A tyrosine on one strand of the target, with a lysine two residues before it, gives this site an aromatic ring and a positive charge side by side. Other strands add hydrophobic side chains and an arginine. The target is a DUF2147 domain-containing protein from Shimia thalassica, possibly one domain of it, and the binder is an antibody Fv.

Target sequence: MKTALRSVAIAATILTAGLAQADILGTWRTEPSDGATLDVKIAACGDALCGHVVDVNGGADASLIGTQIIKGMTGSDAAGYSGGQIFAPDTGKWYRSKISRSGNNISVSGCVAGGLICRSQIWTTR

Starting design: VH: EVQLVQSGGDLVQPGGSLRLSCAVSGFTISDYDMTWVRQAPGRGLEWVSLIAPSGQTVYADSVKGRFTISRDNSKNTLYLQMNSLRVEDTAVYYCARYGTLEPFAIEIGYWGQGTLVTVSS VL: DIQMTQSPSALSASVGDRVTITCQASQDIDHILNWYQQKPGKAPKLLIYDADELQTGVPSRFSGGGSGTDFTFTISSLQPEDIATYYCHQNFDEVQTFGQGTKVELK

Every structure here is predicted, and every verdict on binding is computed from those structures, not measured. Numbering runs sequentially along each chain, not by an antibody scheme. Binder residues are marked heavy or light, and all others belong to the target.

At the start, the light chain surrounds that tyrosine and lysine, Y95 and K93, and hydrogen-bonds to the backbone of A113 and G114. The heavy chain covers L116 and I117, with CDR-H3 reaching I86, G110 and R119. Each variant is made from the running best and compared with it.

What follows from heavy A to L at position 52 and light H to V at position 31? Heavy A52 grazes L116. Light H31 packs against K93 and Y95 and hydrogen-bonds to the W94 backbone.

Result: The variant is expected to be a much weaker binder and is dropped. Heavy L52 makes only marginal contact, while light V31 keeps K93 alone. Valine lacks both a ring and a polar group, which probably contributes.

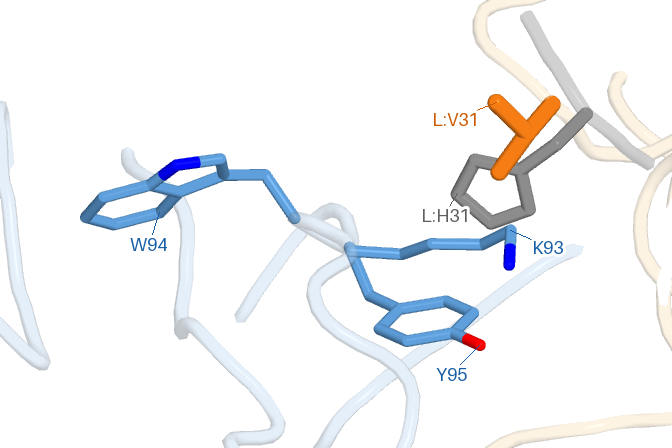
Light H to V at position 31 beside K93, W94 and Y95, with the old side chain gray, the new one orange and target residues blue. Only one of the repeated predictions is pictured each time, with dashes for its possible hydrogen bonds; a bond that most other predictions lack is treated as absent in the text.

Suppose heavy Y to I at position 98 and T to R at position 100 come with light I to M at position 32 and D to P at position 93? Heavy Y98 rests on I117, and light I32 on Y95 and V112. Heavy T100 brushes R119, and light D93 brushes A113 and G114.

Result: The set is predicted to be strongly deleterious and is discarded. No reliable pose emerges, so contacts cannot explain the loss.

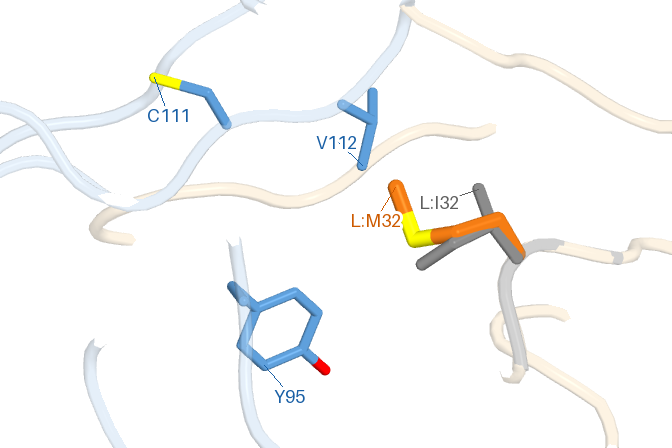
Light I to M at position 32, laid onto the earlier pose, near Y95 and V112.

How does the design respond to heavy Y to E at position 98 and E to Y at position 102, plus light H to Y at position 31 and D to F at position 52? Heavy Y98 and light H31 have the contacts above, heavy E102 skims R119, and light D52 forms a salt bridge with K93.

Result: This is expected to be a far weaker binder, again with an uncertain pose, and the start stands. Putting a charge beside I117 and removing a partner of K93 are plausible costs, but neither is isolated.

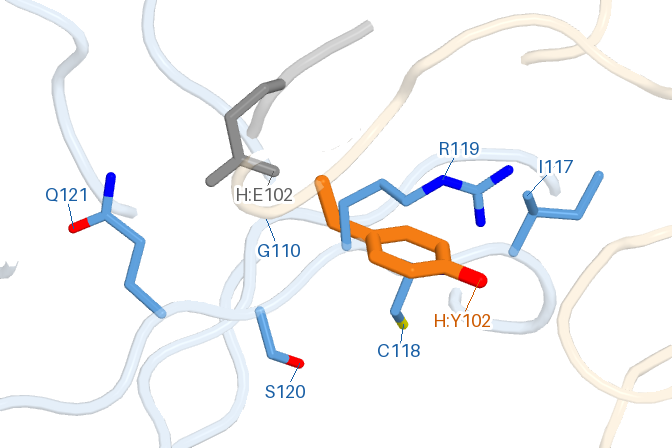
Heavy E to Y at position 102, laid onto the earlier pose, near R119 and Q121.

What about light H to Y at position 31 alone, at the histidine that touches K93, W94 and Y95?

Result: The replacement is predicted to be deleterious and is not kept. Tyrosine preserves the K93 packing and the W94 bond, but light positions 31, 32 and 50 all stop packing on Y95. Since valine also lost Y95, histidine's compact ring seems to fit best.

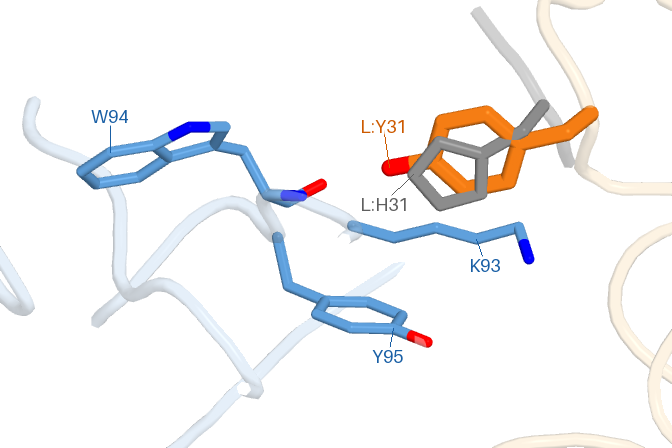
Light H to Y at position 31, with K93, W94 and Y95.

What comes of heavy I to F at position 106 with light F to Y at position 92? Heavy I106 lies against V112, I117, C118 and R119. Light F92 bonds backbone to backbone with A113 and G114.

Result: The variant is expected to be a stronger binder and becomes the running best. Heavy F106 keeps the old contacts and takes over Y95 and G110 from heavy F104, while heavy A105 gains a backbone hydrogen bond to R119. Light Y92 bonds as before. The broader ring at heavy 106 probably fills this surface better, though the replacements are not separated.

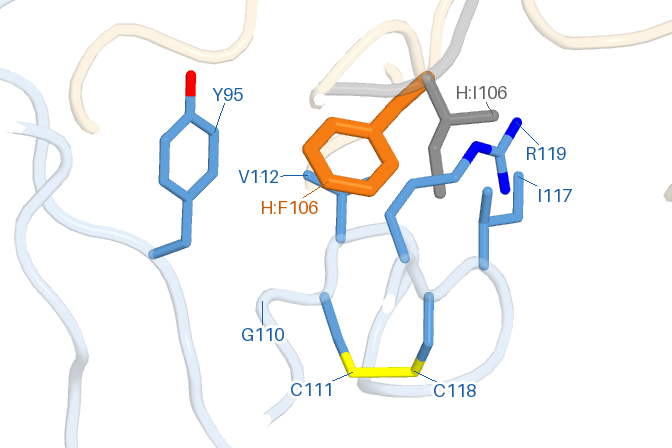
Heavy I to F at position 106 among Y95, G110, V112, I117, C118 and R119.

How do light E to T at position 53 and D to I at position 93 fare? Light E53 packs on T91 and pairs with the charge of K93, while light D93 hardly meets the target.

Result: The pair is predicted to be deleterious and is set aside. Light I93 stays peripheral. Light T53 hydrogen-bonds to K93 but gives up the salt bridge and T91, the likelier cost.

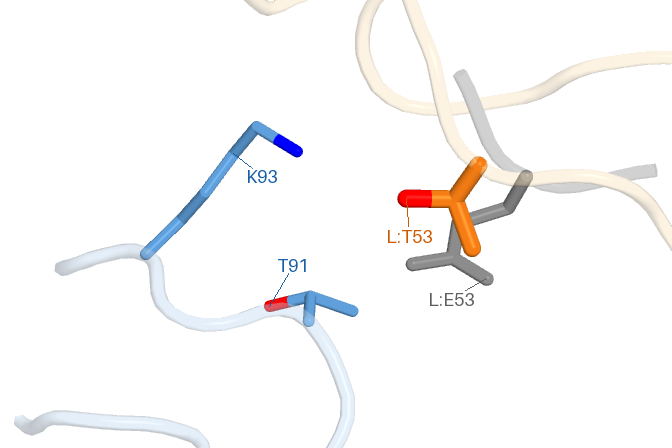
Light E to T at position 53, with T91 and K93.

What happens with heavy Q to R at position 56 and F to W at position 106? Heavy Q56 touches L116, and heavy F106 spans the surface from Y95 to R119.

Result: A weaker binder is expected, so neither is kept. Both retain their packing, and heavy W106 even adds a hydrogen bond to the G110 backbone. The contacts do not explain this outcome.

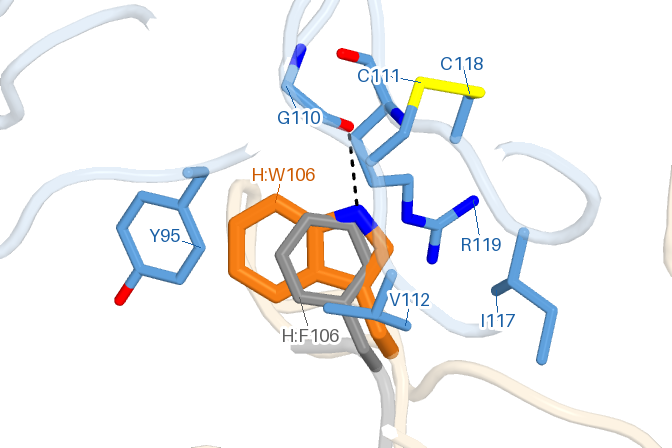
Heavy F to W at position 106, with Y95, G110, V112, I117 and R119.

What is the effect of heavy A to R at position 105 and F to I at position 106, with light E to L at position 53 and N to K at position 91? Heavy A105 bonds to R119 through its backbone, next to the broadly packed heavy F106. Light E53 holds T91 and K93, and light N91 bonds to the A113 backbone.

Result: The combination is predicted to be deleterious and is dropped. Heavy R105 loses the bond, heavy I106 retains only R119, and light L53 packs without a salt bridge. These losses presumably outweigh the new contact of light K91 with V112.

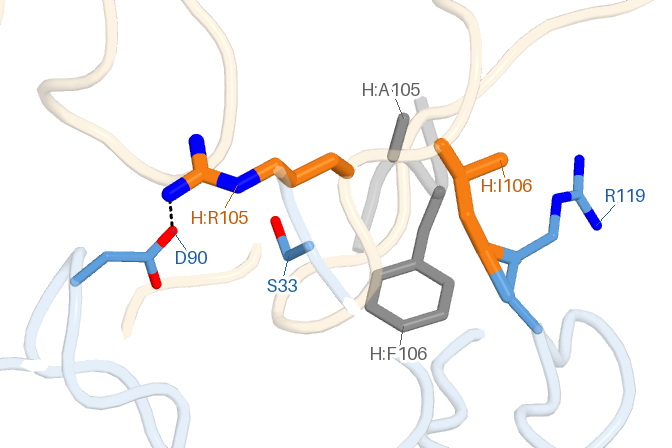
Heavy F to I at position 106 and A to R at position 105, the old binder laid onto the new pose, with D90 and R119.

What does heavy T to I at position 100 do alone? The threonine has no consistent target contact in this design.

Result: This variant is expected to be a weaker binder and is not carried forward. Isoleucine finds no steady partner either, and heavy F104 regains Y95 and G110. The loop may shift, but the contacts reveal no clear cost.

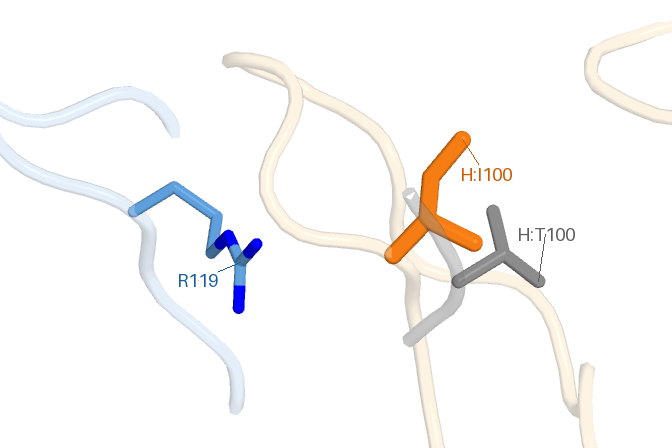
Heavy T to I at position 100, with R119.

Where do heavy Q to E at position 56 and F to Y at position 104 lead, alongside light N to L at position 91 and D to S at position 93? Heavy Q56 touches L116, and heavy F104 now lies on A88 and R119. Light N91 bonds to A113, and light D93 is marginal.

Result: Together they are predicted to be beneficial, and all enter the running best. Heavy Y104 keeps A88 and hydrogen-bonds to Q121. Light L91 keeps the backbone bond and adds nonpolar packing on V112. Heavy E56 stays on L116, joined by heavy L50, and light S93 remains marginal. The added packing and hydrogen bond may both help.

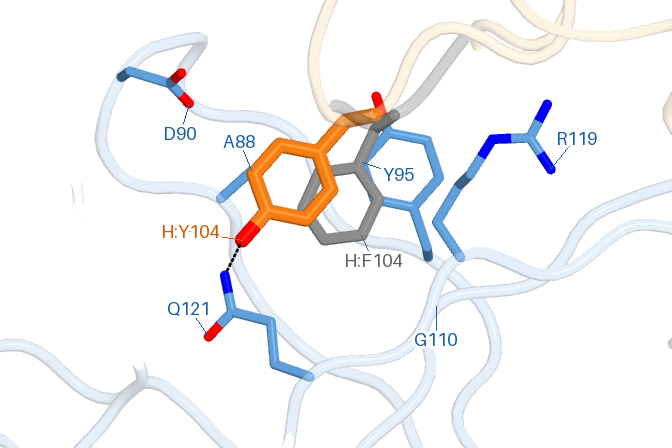
Heavy F to Y at position 104, with A88, R119 and Q121.

What about reversing a charge, with heavy E to R at position 102? The glutamate has no stable partner on the target here.

Result: The replacement is predicted to be neutral, and glutamate stays. Arginine is equally unengaged, which probably explains why the charge matters little, although heavy Y104 picks up G110.

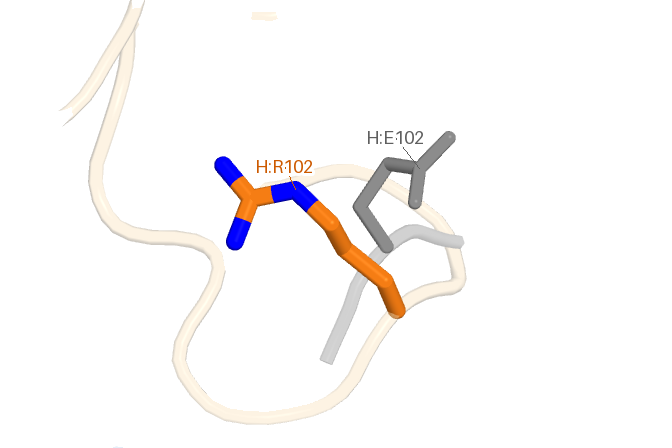
Heavy E to R at position 102, with no target residue near enough to draw.

How do heavy V to S at position 58 and light L to R at position 91 play out? Heavy V58 packs on L116. Light L91 packs on V112 and bonds to A113.

Result: The variant is expected to be a much weaker binder and is discarded. Heavy S58 scarcely reaches L116, and light R91 keeps the bond but trades V112 for I117. Contacts with R119, G110 and Y95 are lost elsewhere. Polar side chains probably suit these hydrophobic partners poorly.

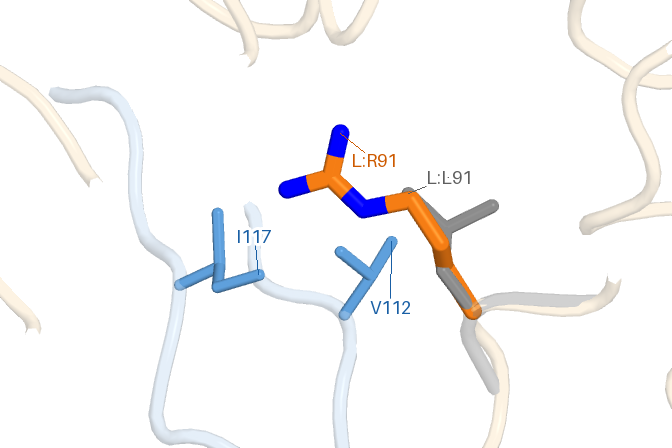
Light L to R at position 91, with V112 and I117.

What does heavy T to I at position 100 do in the current running best? The threonine still lacks a steady contact.

Result: Here it is predicted to be beneficial and is adopted. Heavy I100 packs on R119, heavy E102 forms a salt bridge with it, and heavy P103 settles on A88 and Y95. Heavy A105 loses its R119 bond, and heavy F106 releases Y95 and G110. CDR-H3 appears to rearrange, and the opposite outcome earlier suggests that this depends on the replacements adopted in between.

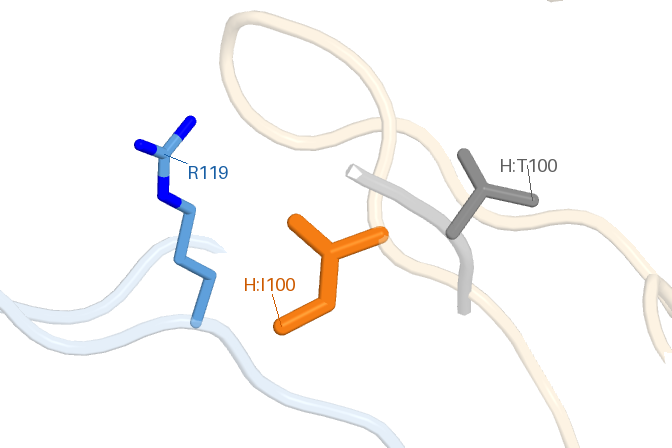
Heavy T to I at position 100, the old binder laid onto the new pose, with R119.

What follows from heavy E to N at position 56, I to L at position 100, E to R at position 102 and P to L at position 103? Heavy E56 touches L116. The others all engage R119, and heavy P103 also covers A88 and Y95.

Result: A far weaker binder is expected, and the set is dropped. Heavy N56 nearly leaves L116, while heavy L100 stays on R119. Heavy R102 pairs with D90 instead, and heavy L103 packs on R119 and Q121, losing A88, Y95 and the backbone bond to R119. Removing proline's rigidity may unsettle the loop.

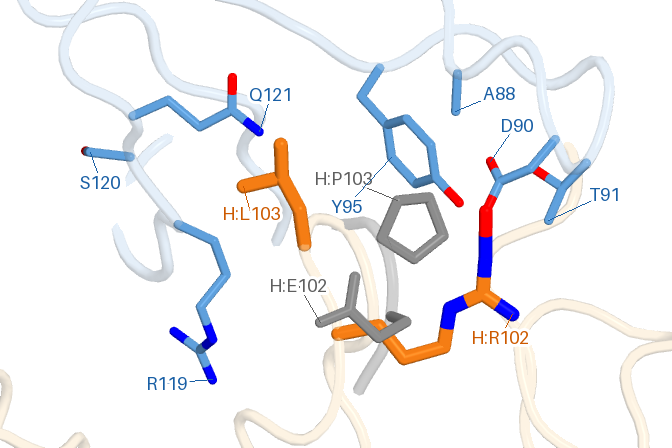
Heavy P to L at position 103 and E to R at position 102, with A88, D90, Y95, R119 and Q121.

What happens when heavy E to N at position 56, E to G at position 102 and Y to F at position 104 join light Y to F at position 92? Heavy E56 touches L116, heavy E102 pairs with R119, and heavy Y104 now packs on I86, Y95, G110 and R119. Light Y92 bonds to A113 and G114.

Result: The set is predicted to be neutral, so the running best stands. Heavy G102 swaps the salt bridge for a backbone hydrogen bond, heavy F104 loses only R119, and light F92 keeps its bonds. Heavy N56 loosens from L116, and heavy P103 leaves Y95. The salt bridge and both hydroxyls look dispensable, unless effects cancel.

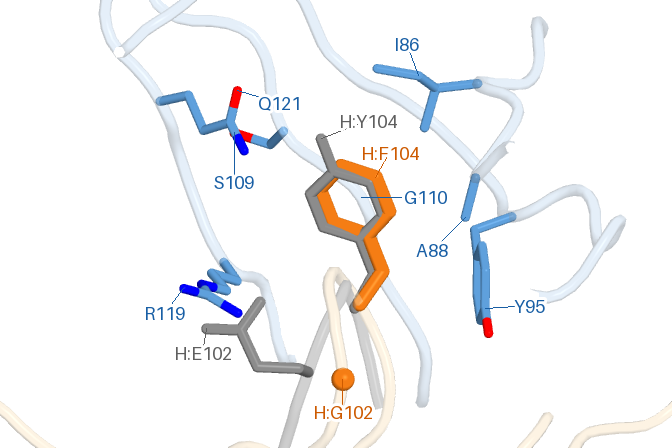
Heavy Y to F at position 104 and E to G at position 102, with I86, Y95, G110 and R119.

The best design overall carries heavy E56, I100, Y104 and F106 and light L91, Y92 and S93. Its modelled interface is confident, and it is expected to be a much stronger binder than the start.

Final design: VH: EVQLVQSGGDLVQPGGSLRLSCAVSGFTISDYDMTWVRQAPGRGLEWVSLIAPSGETVYADSVKGRFTISRDNSKNTLYLQMNSLRVEDTAVYYCARYGILEPYAFEIGYWGQGTLVTVSS VL: DIQMTQSPSALSASVGDRVTITCQASQDIDHILNWYQQKPGKAPKLLIYDADELQTGVPSRFSGGGSGTDFTFTISSLQPEDIATYYCHQLYSEVQTFGQGTKVELK

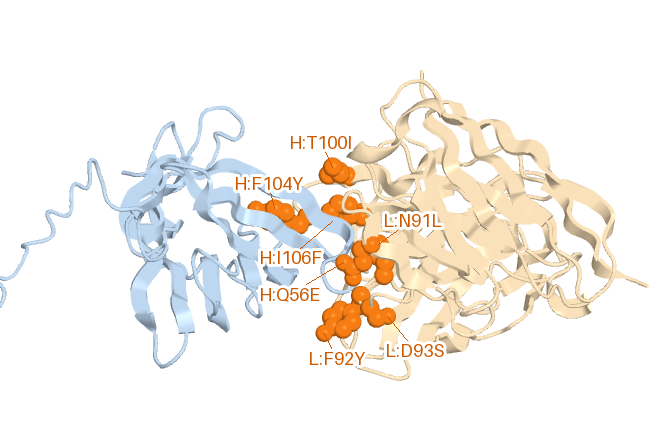
The final complex, target pale blue and binder pale orange, with side chains that differ from the start as orange spheres.

Around K93 and Y95, the predictions favor histidine at light 31 and the acidic light D50, D52 and E53. Over V112, L116 and I117, they favor hydrophobic cover from light I32 and L91 and heavy L50, V58, Y98 and F106, while light 91 and 92 bond through their backbones to the target's A113 and G114 loop. In CDR-H3 they favor proline at heavy 103, an aromatic ring at heavy 104 and, where the loop lets it reach R119, isoleucine at heavy 100.

They disfavor valine or tyrosine at light 31. On evidence from combined replacements only, they also disfavor losing the acid at light 53, a positive charge at light 91, serine at heavy 58, and tryptophan or a return to isoleucine at heavy 106.